Biochemist: The target is a DUF2642 domain-containing protein from Bacillales: MQMQMPQPVFHIDPYVYQTLQTVVGKKLVVDTPRGTVRGLLADVKPDHIVIKAVDSDSTFFIRIQQIIWIMPE

The starting antibody Fv, numbered sequentially along each chain (H: heavy, L: light; target residues unprefixed), is: VH: QVQLQQSGPRLVRPSQTLSLTCAISGDSVTNDDVFWSWIRQSPSRGLEWLGRTQYFKEWLNKYAVSVESRITVNPDTSRNQFTLQLNSVTPEDTALYYCARESSGSGPRYYLDYWGQGTLVTVSS VL: QSALTQPASVSGSPGQSITISCTGTSFDVGNPPVVHWYQQHPDKAPKVLLYEVSKRPSGVSSRFSGSKSGNTASLTISGLQAEDQADYHCQSLGDRAALVFGGGTKLTVL

Modelled complex:
């Protein structure tokens, strides 16, 4: 009996990733299941983004999988 | 009118640090609607973006992967200028160096709307 | 990430139309509308000619137009004139908003 090995799943959101690239260094609003974050998009990695908040000195590392929508300002 | 005036030495020995300055008039280095960038140009590589600095609550830098271990871009708010430092240079770093303002206005921008006059830097023994 | 591909040289006679291509990938040219063009005369800094594929800054002649299809952006110069003889560079975005340039195209007016 042959056991089926799990296939790796790559969460590739190529168009979300490409869109985020076009707004690095600009302010935006990011919606997540736990709320919204407003800040400057400081960096985009394949799996997450870095947001420097407008209203505090906090830096958010938000997984791209957890982004519902983005609104560039 | 925005003008970018470059200065710095034109001859650098191998293994030394290349250092160039870009003085800004008609804008502020802390303008948060733009980036301040360095580009170089050589016959073998064409135009090559080296990096940028940006002000948002603090200075944020982004560098090209090809030079990121050797490059620093330093803003100076009191003199309204920004500098390029490139460490451990080799003859392959010989190029015409430009500073530029990188537009980030509304919509997707990232184009270089004002350029310095260029500084030819030769890396040679 | 990778350099954008341009022809090394193109030529035309005065009054003709010419097109310079800039080919990349679906990541840098195909999807985002951040393809820009620069004109560079000898011994001068580049200056922006077109931005966001086809938009002209103030002072740029309507003889210069831009388009994009698939992974190729195109700069078209109609009514070619002697002063159009220059180098032309395309630029887009790479990974994490690093700027990437094409290799440049030397335009010769015959």

Structural biologist: All structures and binding effects here are predictions from modelled interfaces, not measurements.

Biochemist: What does the first trial, H:G105I/H:S106M/L:F27I, do?

Structural biologist: Predicted binding is far weaker than for the starting design, our baseline. There, the H:G105 backbone hydrogen-bonds to K26, H:S106 grazes that lysine, and L:F27 rests against Q18. Larger side chains may crowd CDR-H3, but the variant has no reliable pose to check.

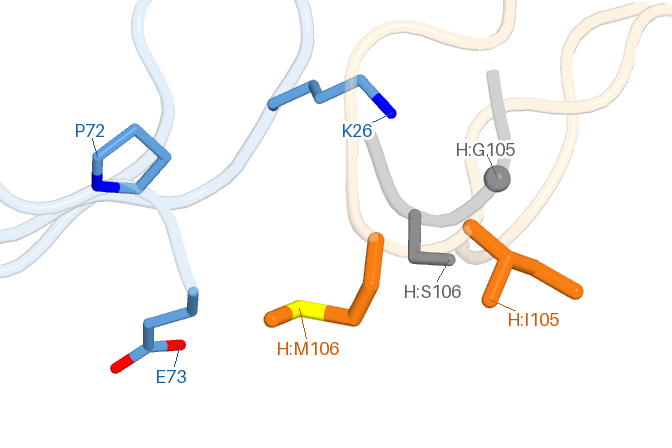
H:G105I/H:S106M near K26, P72 and E73, with old side chains gray, new ones orange and target residues blue. The close-ups each come from a single predicted structure, whose polar contacts are dashed; the description keeps to bonds found in a majority of the models.

Biochemist: And H:F56H/H:E58N?

Structural biologist: It is a much poorer predicted binder. In CDR-H2, H:F56 lies against K27, L40, K52 and V54, while H:E58 forms a salt bridge with K52. The new contacts are uncertain, but a more polar ring and a lost negative charge plausibly suit this patch less well.

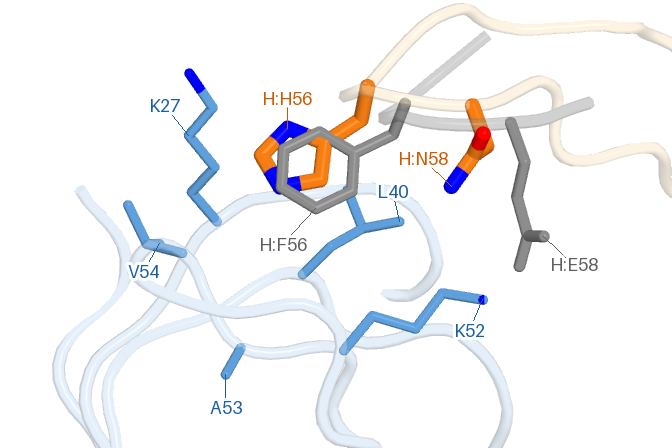
H:F56H/H:E58N beside K27, L40, K52, A53 and V54.

Biochemist: How does H:S104G/H:G107Q fare?

Structural biologist: The pair is expected to hurt. Both original residues hydrogen-bond to K26 through their backbones. Adding one glycine and removing another could change the loop's preferred shape, although the variant cannot be placed with confidence.

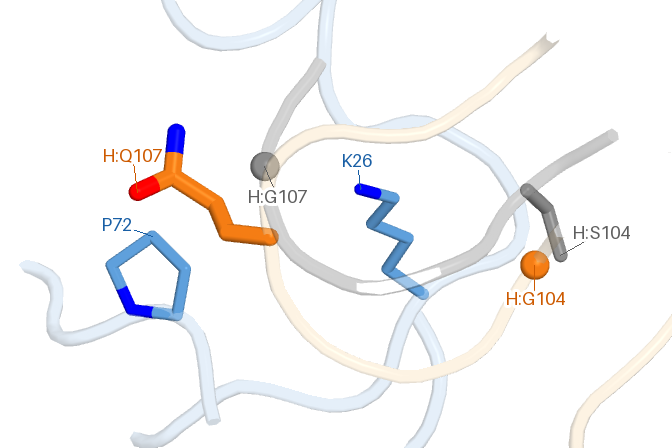
H:S104G/H:G107Q with K26 and P72.

Biochemist: What about H:S104D/H:G105A?

Structural biologist: Predicted binding is weaker. Aspartate might seem a natural partner for K26, but the baseline holds that lysine with backbone atoms at both positions. No dependable pose shows whether those bonds survive or a salt bridge forms.

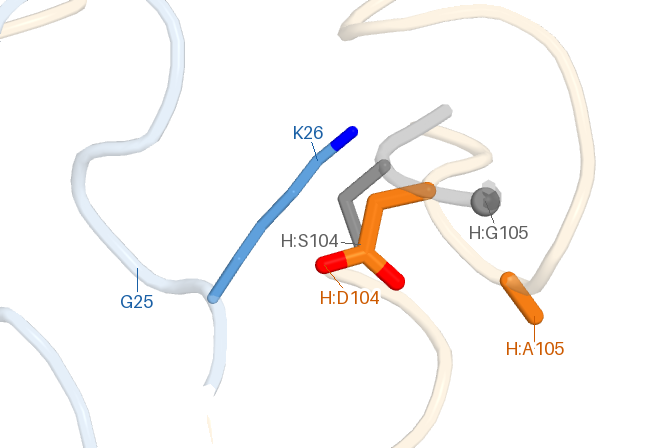
H:S104D/H:G105A next to G25 and K26.

Biochemist: What happens with H:Q54N/H:P108T/L:A97S?

Structural biologist: The modelled interface deteriorates sharply, leaving no clear pose. H:Q54 normally hydrogen-bonds to the G25 backbone, H:P108 brushes T22 and K26, and L:A97 touches V24 while its backbone bonds to Q21. Asparagine may fall short of G25, but its effect is not isolated.

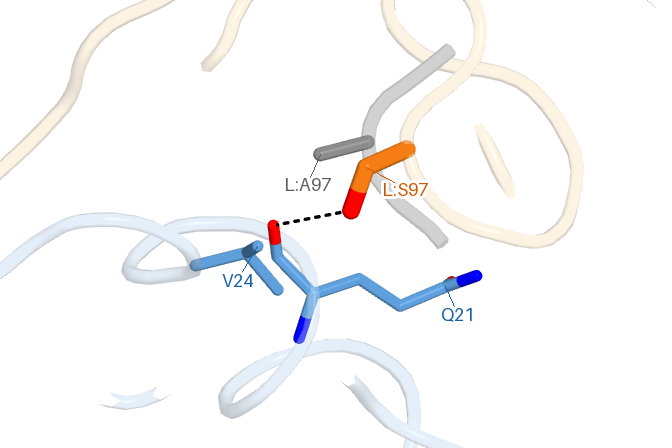
L:A97S with Q21 and V24.

Biochemist: And H:L60D/H:G105W?

Structural biologist: These mutations are expected to hurt badly. H:L60 leans on K52, and H:G105 offers its backbone to K26. With the new geometry unresolved, I can only infer that aspartate sacrifices packing along the lysine or that tryptophan overfills the glycine's place.

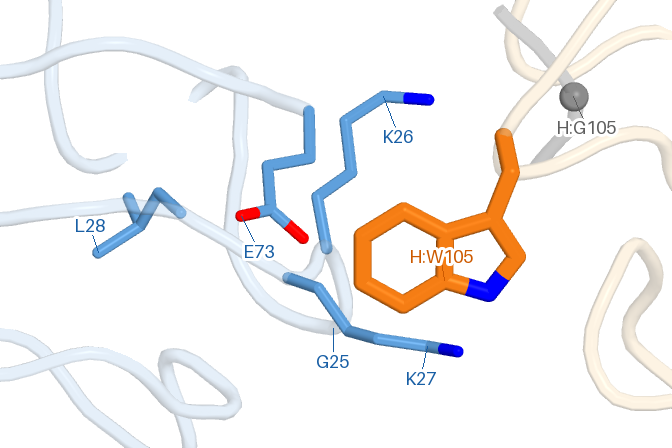
H:G105W amid G25, K26, K27, L28 and E73.

Biochemist: How does H:K57T/L:P32Y compare?

Structural biologist: Predicted binding is much weaker. H:K57 hydrogen-bonds to the backbones of A53, V54 and S56, whereas L:P32 has no consistent partner. Threonine probably cannot reach into that target loop as lysine's long, amine-tipped chain does, though the variant's placement is uncertain.

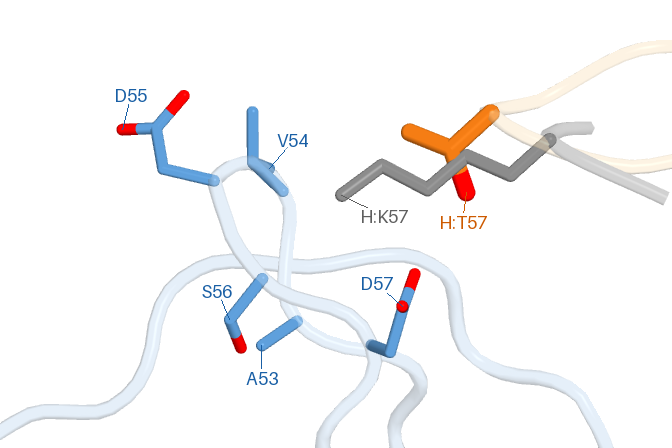
H:K57T beside the target stretch from A53 to D57.

Biochemist: What comes of H:Q54L/H:L60Q/L:R96Q?

Structural biologist: It is a poorer predicted binder, without a settled pose. L:R96 bonds to Q21 through its backbone and lies against K45, so glutamine could ease a repulsion between positive charges. However, H:Q54L removes the amide that bonds to G25, and H:L60Q puts a polar group where leucine meets K52.

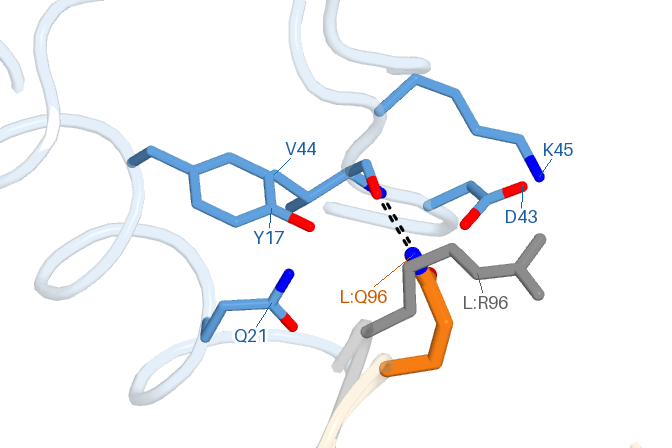
L:R96Q with Y17, Q21, D43, V44 and K45.

Biochemist: And H:F35H/L:P32Y?

Structural biologist: The modelled interface deteriorates. In the baseline, H:F35 covers G25 and L:P32 makes no lasting contact. Histidine may be too polar for that spot, or losing proline may loosen CDR-L1; no trustworthy structure separates these explanations.

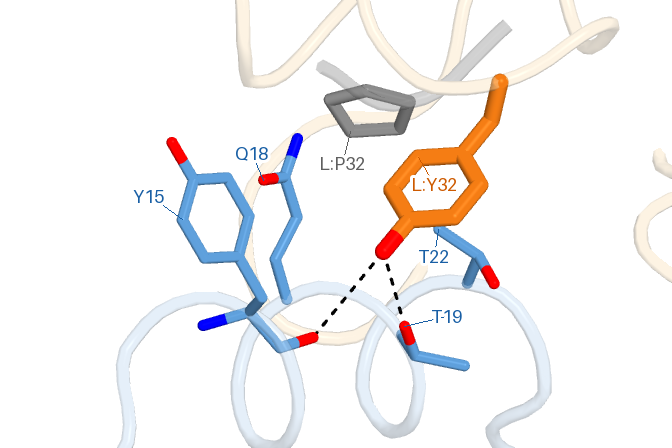
L:P32Y near Y15, Q18, T19 and T22.

Biochemist: What does H:S104Q/H:S106F/L:G94M do?

Structural biologist: It is expected to hurt. The H:S104 backbone bonds to K26, while H:S106 and L:G94 only skim K26 and Q21, respectively. All three mutations add bulk, which these loops may accommodate poorly, but the resulting contacts are unknown.

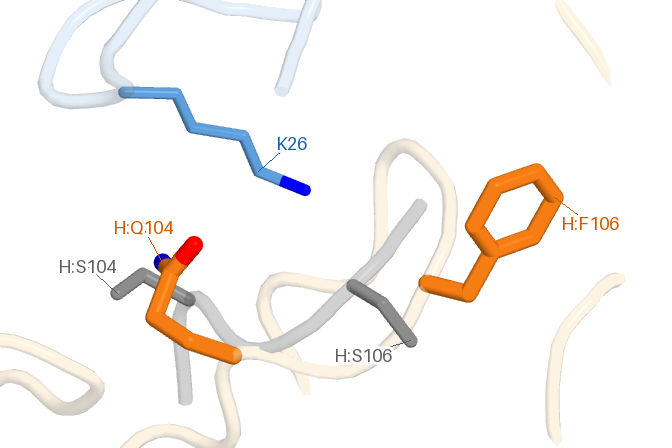
H:S104Q/H:S106F beside K26.

Biochemist: How about H:K57T/H:S104A/L:N31L?

Structural biologist: Predicted binding is weaker. This again removes the lysine that bonds to A53, V54 and S56, while also altering H:S104 at K26 and L:N31 against Q18. The lysine is a reasonable suspect, though no convincing pose confirms it.

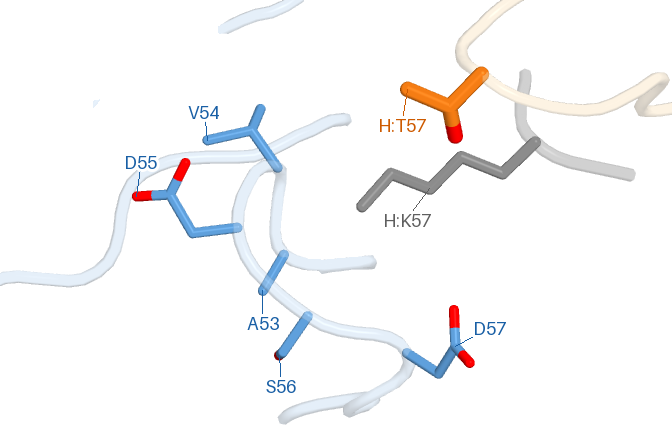
H:K57T with A53, V54, D55, S56 and D57.

Biochemist: And H:F56R/H:Y110P?

Structural biologist: That is a far poorer predicted binder, with no reliable arrangement. Arginine brings positive charge to where H:F56 meets K27 and K52, which probably repels it. Proline removes the H:Y110 side chain, a residue that hydrogen-bonds to the backbones of T22, V23 and V24.

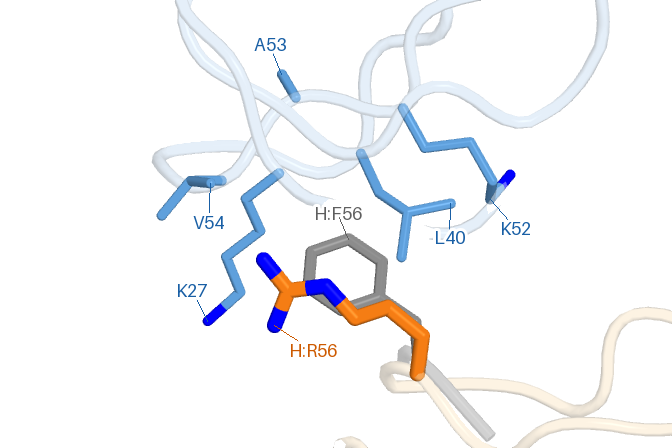
H:F56R laid onto the baseline pose, with K27, L40, K52, A53 and V54.

Biochemist: What happens with H:R109G/L:L93I?

Structural biologist: The modelled interface improves, and this becomes the baseline. H:R109 has no stable contact, whereas glycine makes a backbone-to-backbone hydrogen bond with T22. L:I93 keeps leucine's packing on T22 and adds Q21. Elsewhere, H:S104 gains a hydrogen bond to K26 and L:F27 reaches P14, while H:G105 loses its K26 bond and H:Y110 leaves T22. Glycine may let the loop approach the helix more closely, but either mutation could be responsible.

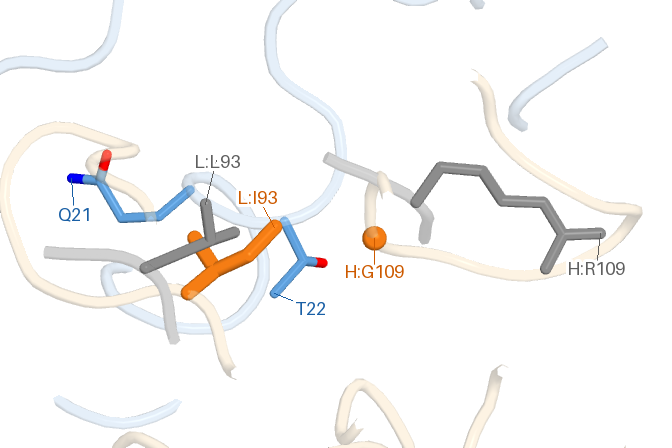
H:R109G/L:L93I with Q21 and T22.

Biochemist: From there, what does H:G107Q/H:G109Y do?

Structural biologist: Predicted binding is far weaker. The H:G107 backbone bond to K26 gives way to a glancing contact, and H:Y109 rests against T22 without glycine's hydrogen bond. This suggests that the loop needs glycine's conformational freedom more than extra side-chain surface.

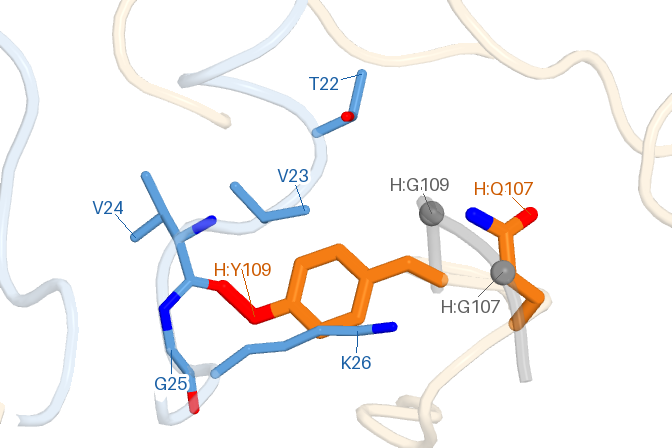
H:G107Q/H:G109Y along the target stretch from T22 to K26.

Biochemist: And H:F35M/H:Y110R?

Structural biologist: It is a better predicted binder, so both mutations carry forward. Flexible H:M35 touches V24 as well as phenylalanine's partner, G25. H:Y110, which in this baseline bonds to the G25 backbone and lies against K26, becomes an arginine that merely brushes T22 and V24. Meanwhile, H:G105 regains its K26 bond. The gains may outweigh that loss, but arginine's own contacts do not explain the result.

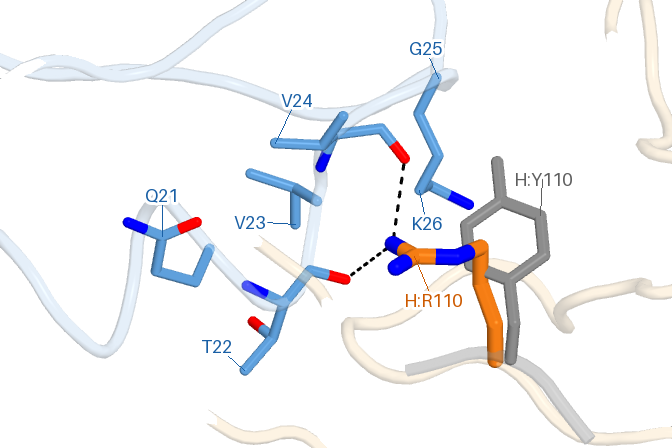
H:Y110R beside the target stretch from Q21 to K26.

Biochemist: How does H:R110W/L:F27L/L:A97S fare?

Structural biologist: Predicted binding is stronger, making this the baseline. In place of arginine's faint contacts, H:W110 hydrogen-bonds to the V24 backbone and covers G25 and K26. L:L27 still meets P14, Y15 and Q18 but loses a backbone bond to Q18, and L:S97 keeps alanine's contacts. H:M35 slips off G25, and L:I93 off Q21. Tryptophan's broad ring and hydrogen-bond donor are a plausible cause, though not an isolated one.

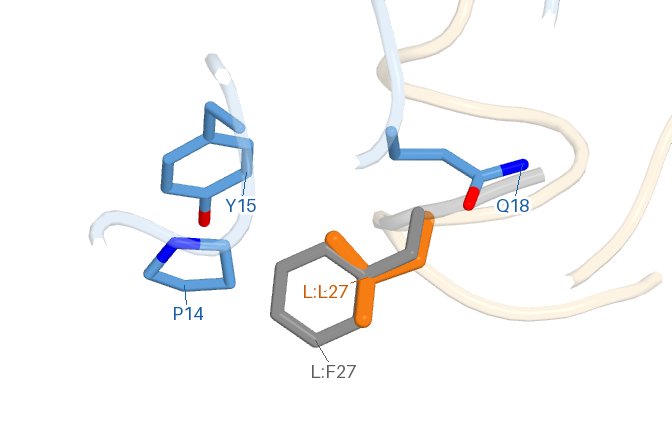
L:F27L with P14, Y15 and Q18.

Biochemist: What about L:P32F/L:G94L/L:S97A?

Structural biologist: The modelled interface deteriorates. L:P32 now sits against T22, a contact phenylalanine fails to keep. L:L94 only grazes Q21, and alanine preserves serine's contacts with Q21 and V24. L:I93 and L:R96 gain contacts with Q21, but the hydrogen bonds from H:S104 to K26 and from the L:I93 backbone to Q18 disappear. Replacing proline and glycine may reshape the light-chain loops.

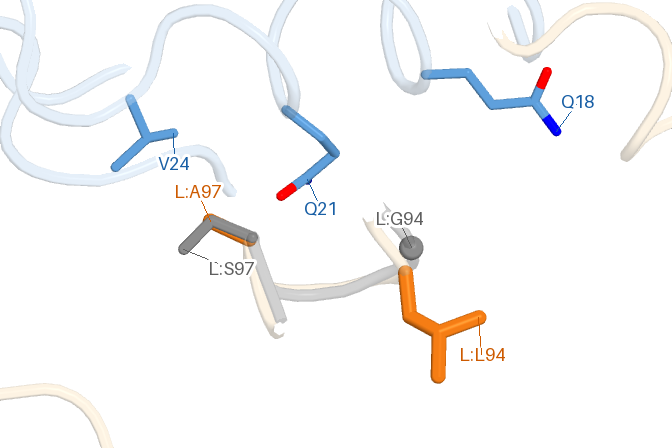
L:G94L/L:S97A near Q18, Q21 and V24.

Biochemist: And H:Q54H/H:P108Y/L:S97R?

Structural biologist: The combination is expected to hurt greatly. In the baseline, H:Q54 bonds to G25, H:P108 skims T22, V23 and K26, and L:S97 fits against V24 with its backbone bonded to Q21. Three larger residues may crowd these sites, but the pose is too uncertain to tell.

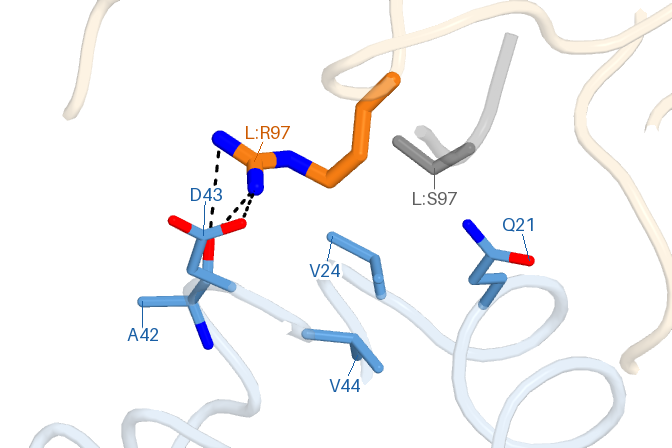
L:S97R with Q21, V24, A42, D43 and V44.

Biochemist: Which design ranks highest overall?

Structural biologist: The one carrying H:F35M/H:R109G/H:Y110W/L:F27L/L:L93I/L:A97S, a far better predicted binder than the start, with a confidently modelled interface: VH: QVQLQQSGPRLVRPSQTLSLTCAISGDSVTNDDVMWSWIRQSPSRGLEWLGRTQYFKEWLNKYAVSVESRITVNPDTSRNQFTLQLNSVTPEDTALYYCARESSGSGPGWYLDYWGQGTLVTVSS VL: QSALTQPASVSGSPGQSITISCTGTSLDVGNPPVVHWYQQHPDKAPKVLLYEVSKRPSGVSSRFSGSKSGNTASLTISGLQAEDQADYHCQSIGDRSALVFGGGTKLTVL

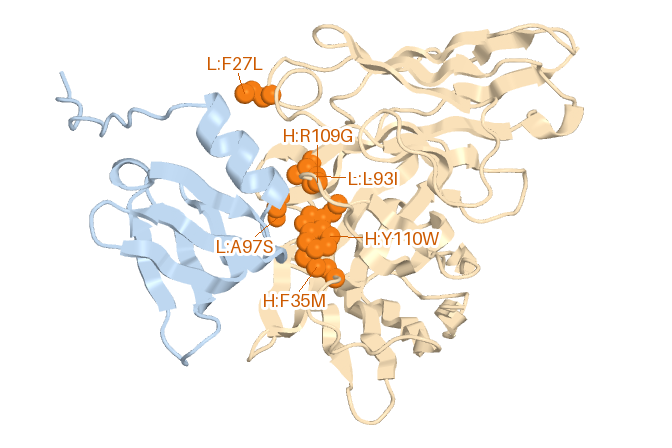
The whole final complex, with the target pale blue, the binder pale orange and side chains that differ from the start as orange spheres.

Biochemist: So what does this target want from a binder?

Structural biologist: The predictions favor a close fit along T22 to K26, with much of the hydrogen bonding involving backbone. That means small residues from H:104 to H:107, glycine at H:109, glutamine at H:54 reaching G25, and tryptophan at H:110 over G25 and K26.

In CDR-H2, they favor nonpolar H:F56 and H:L60 for packing, the long H:K57 for the target backbone around V54, and acidic H:E58 opposite K52. Further salt bridges join H:D32 and H:D33 to K27, and H:K62 to D43. Along the target helix, hydrophobic L:L27, L:P32 and L:I93 supply packing, L:D95 bonds to Y17, and a small residue at L:97 fits against V24.

The predictions disfavor bulk in place of the CDR-H3 glycines, polar or positive residues at H:56, a shortened H:57 and proline at H:110. Every trial combines mutations, so these preferences for individual positions remain inferences.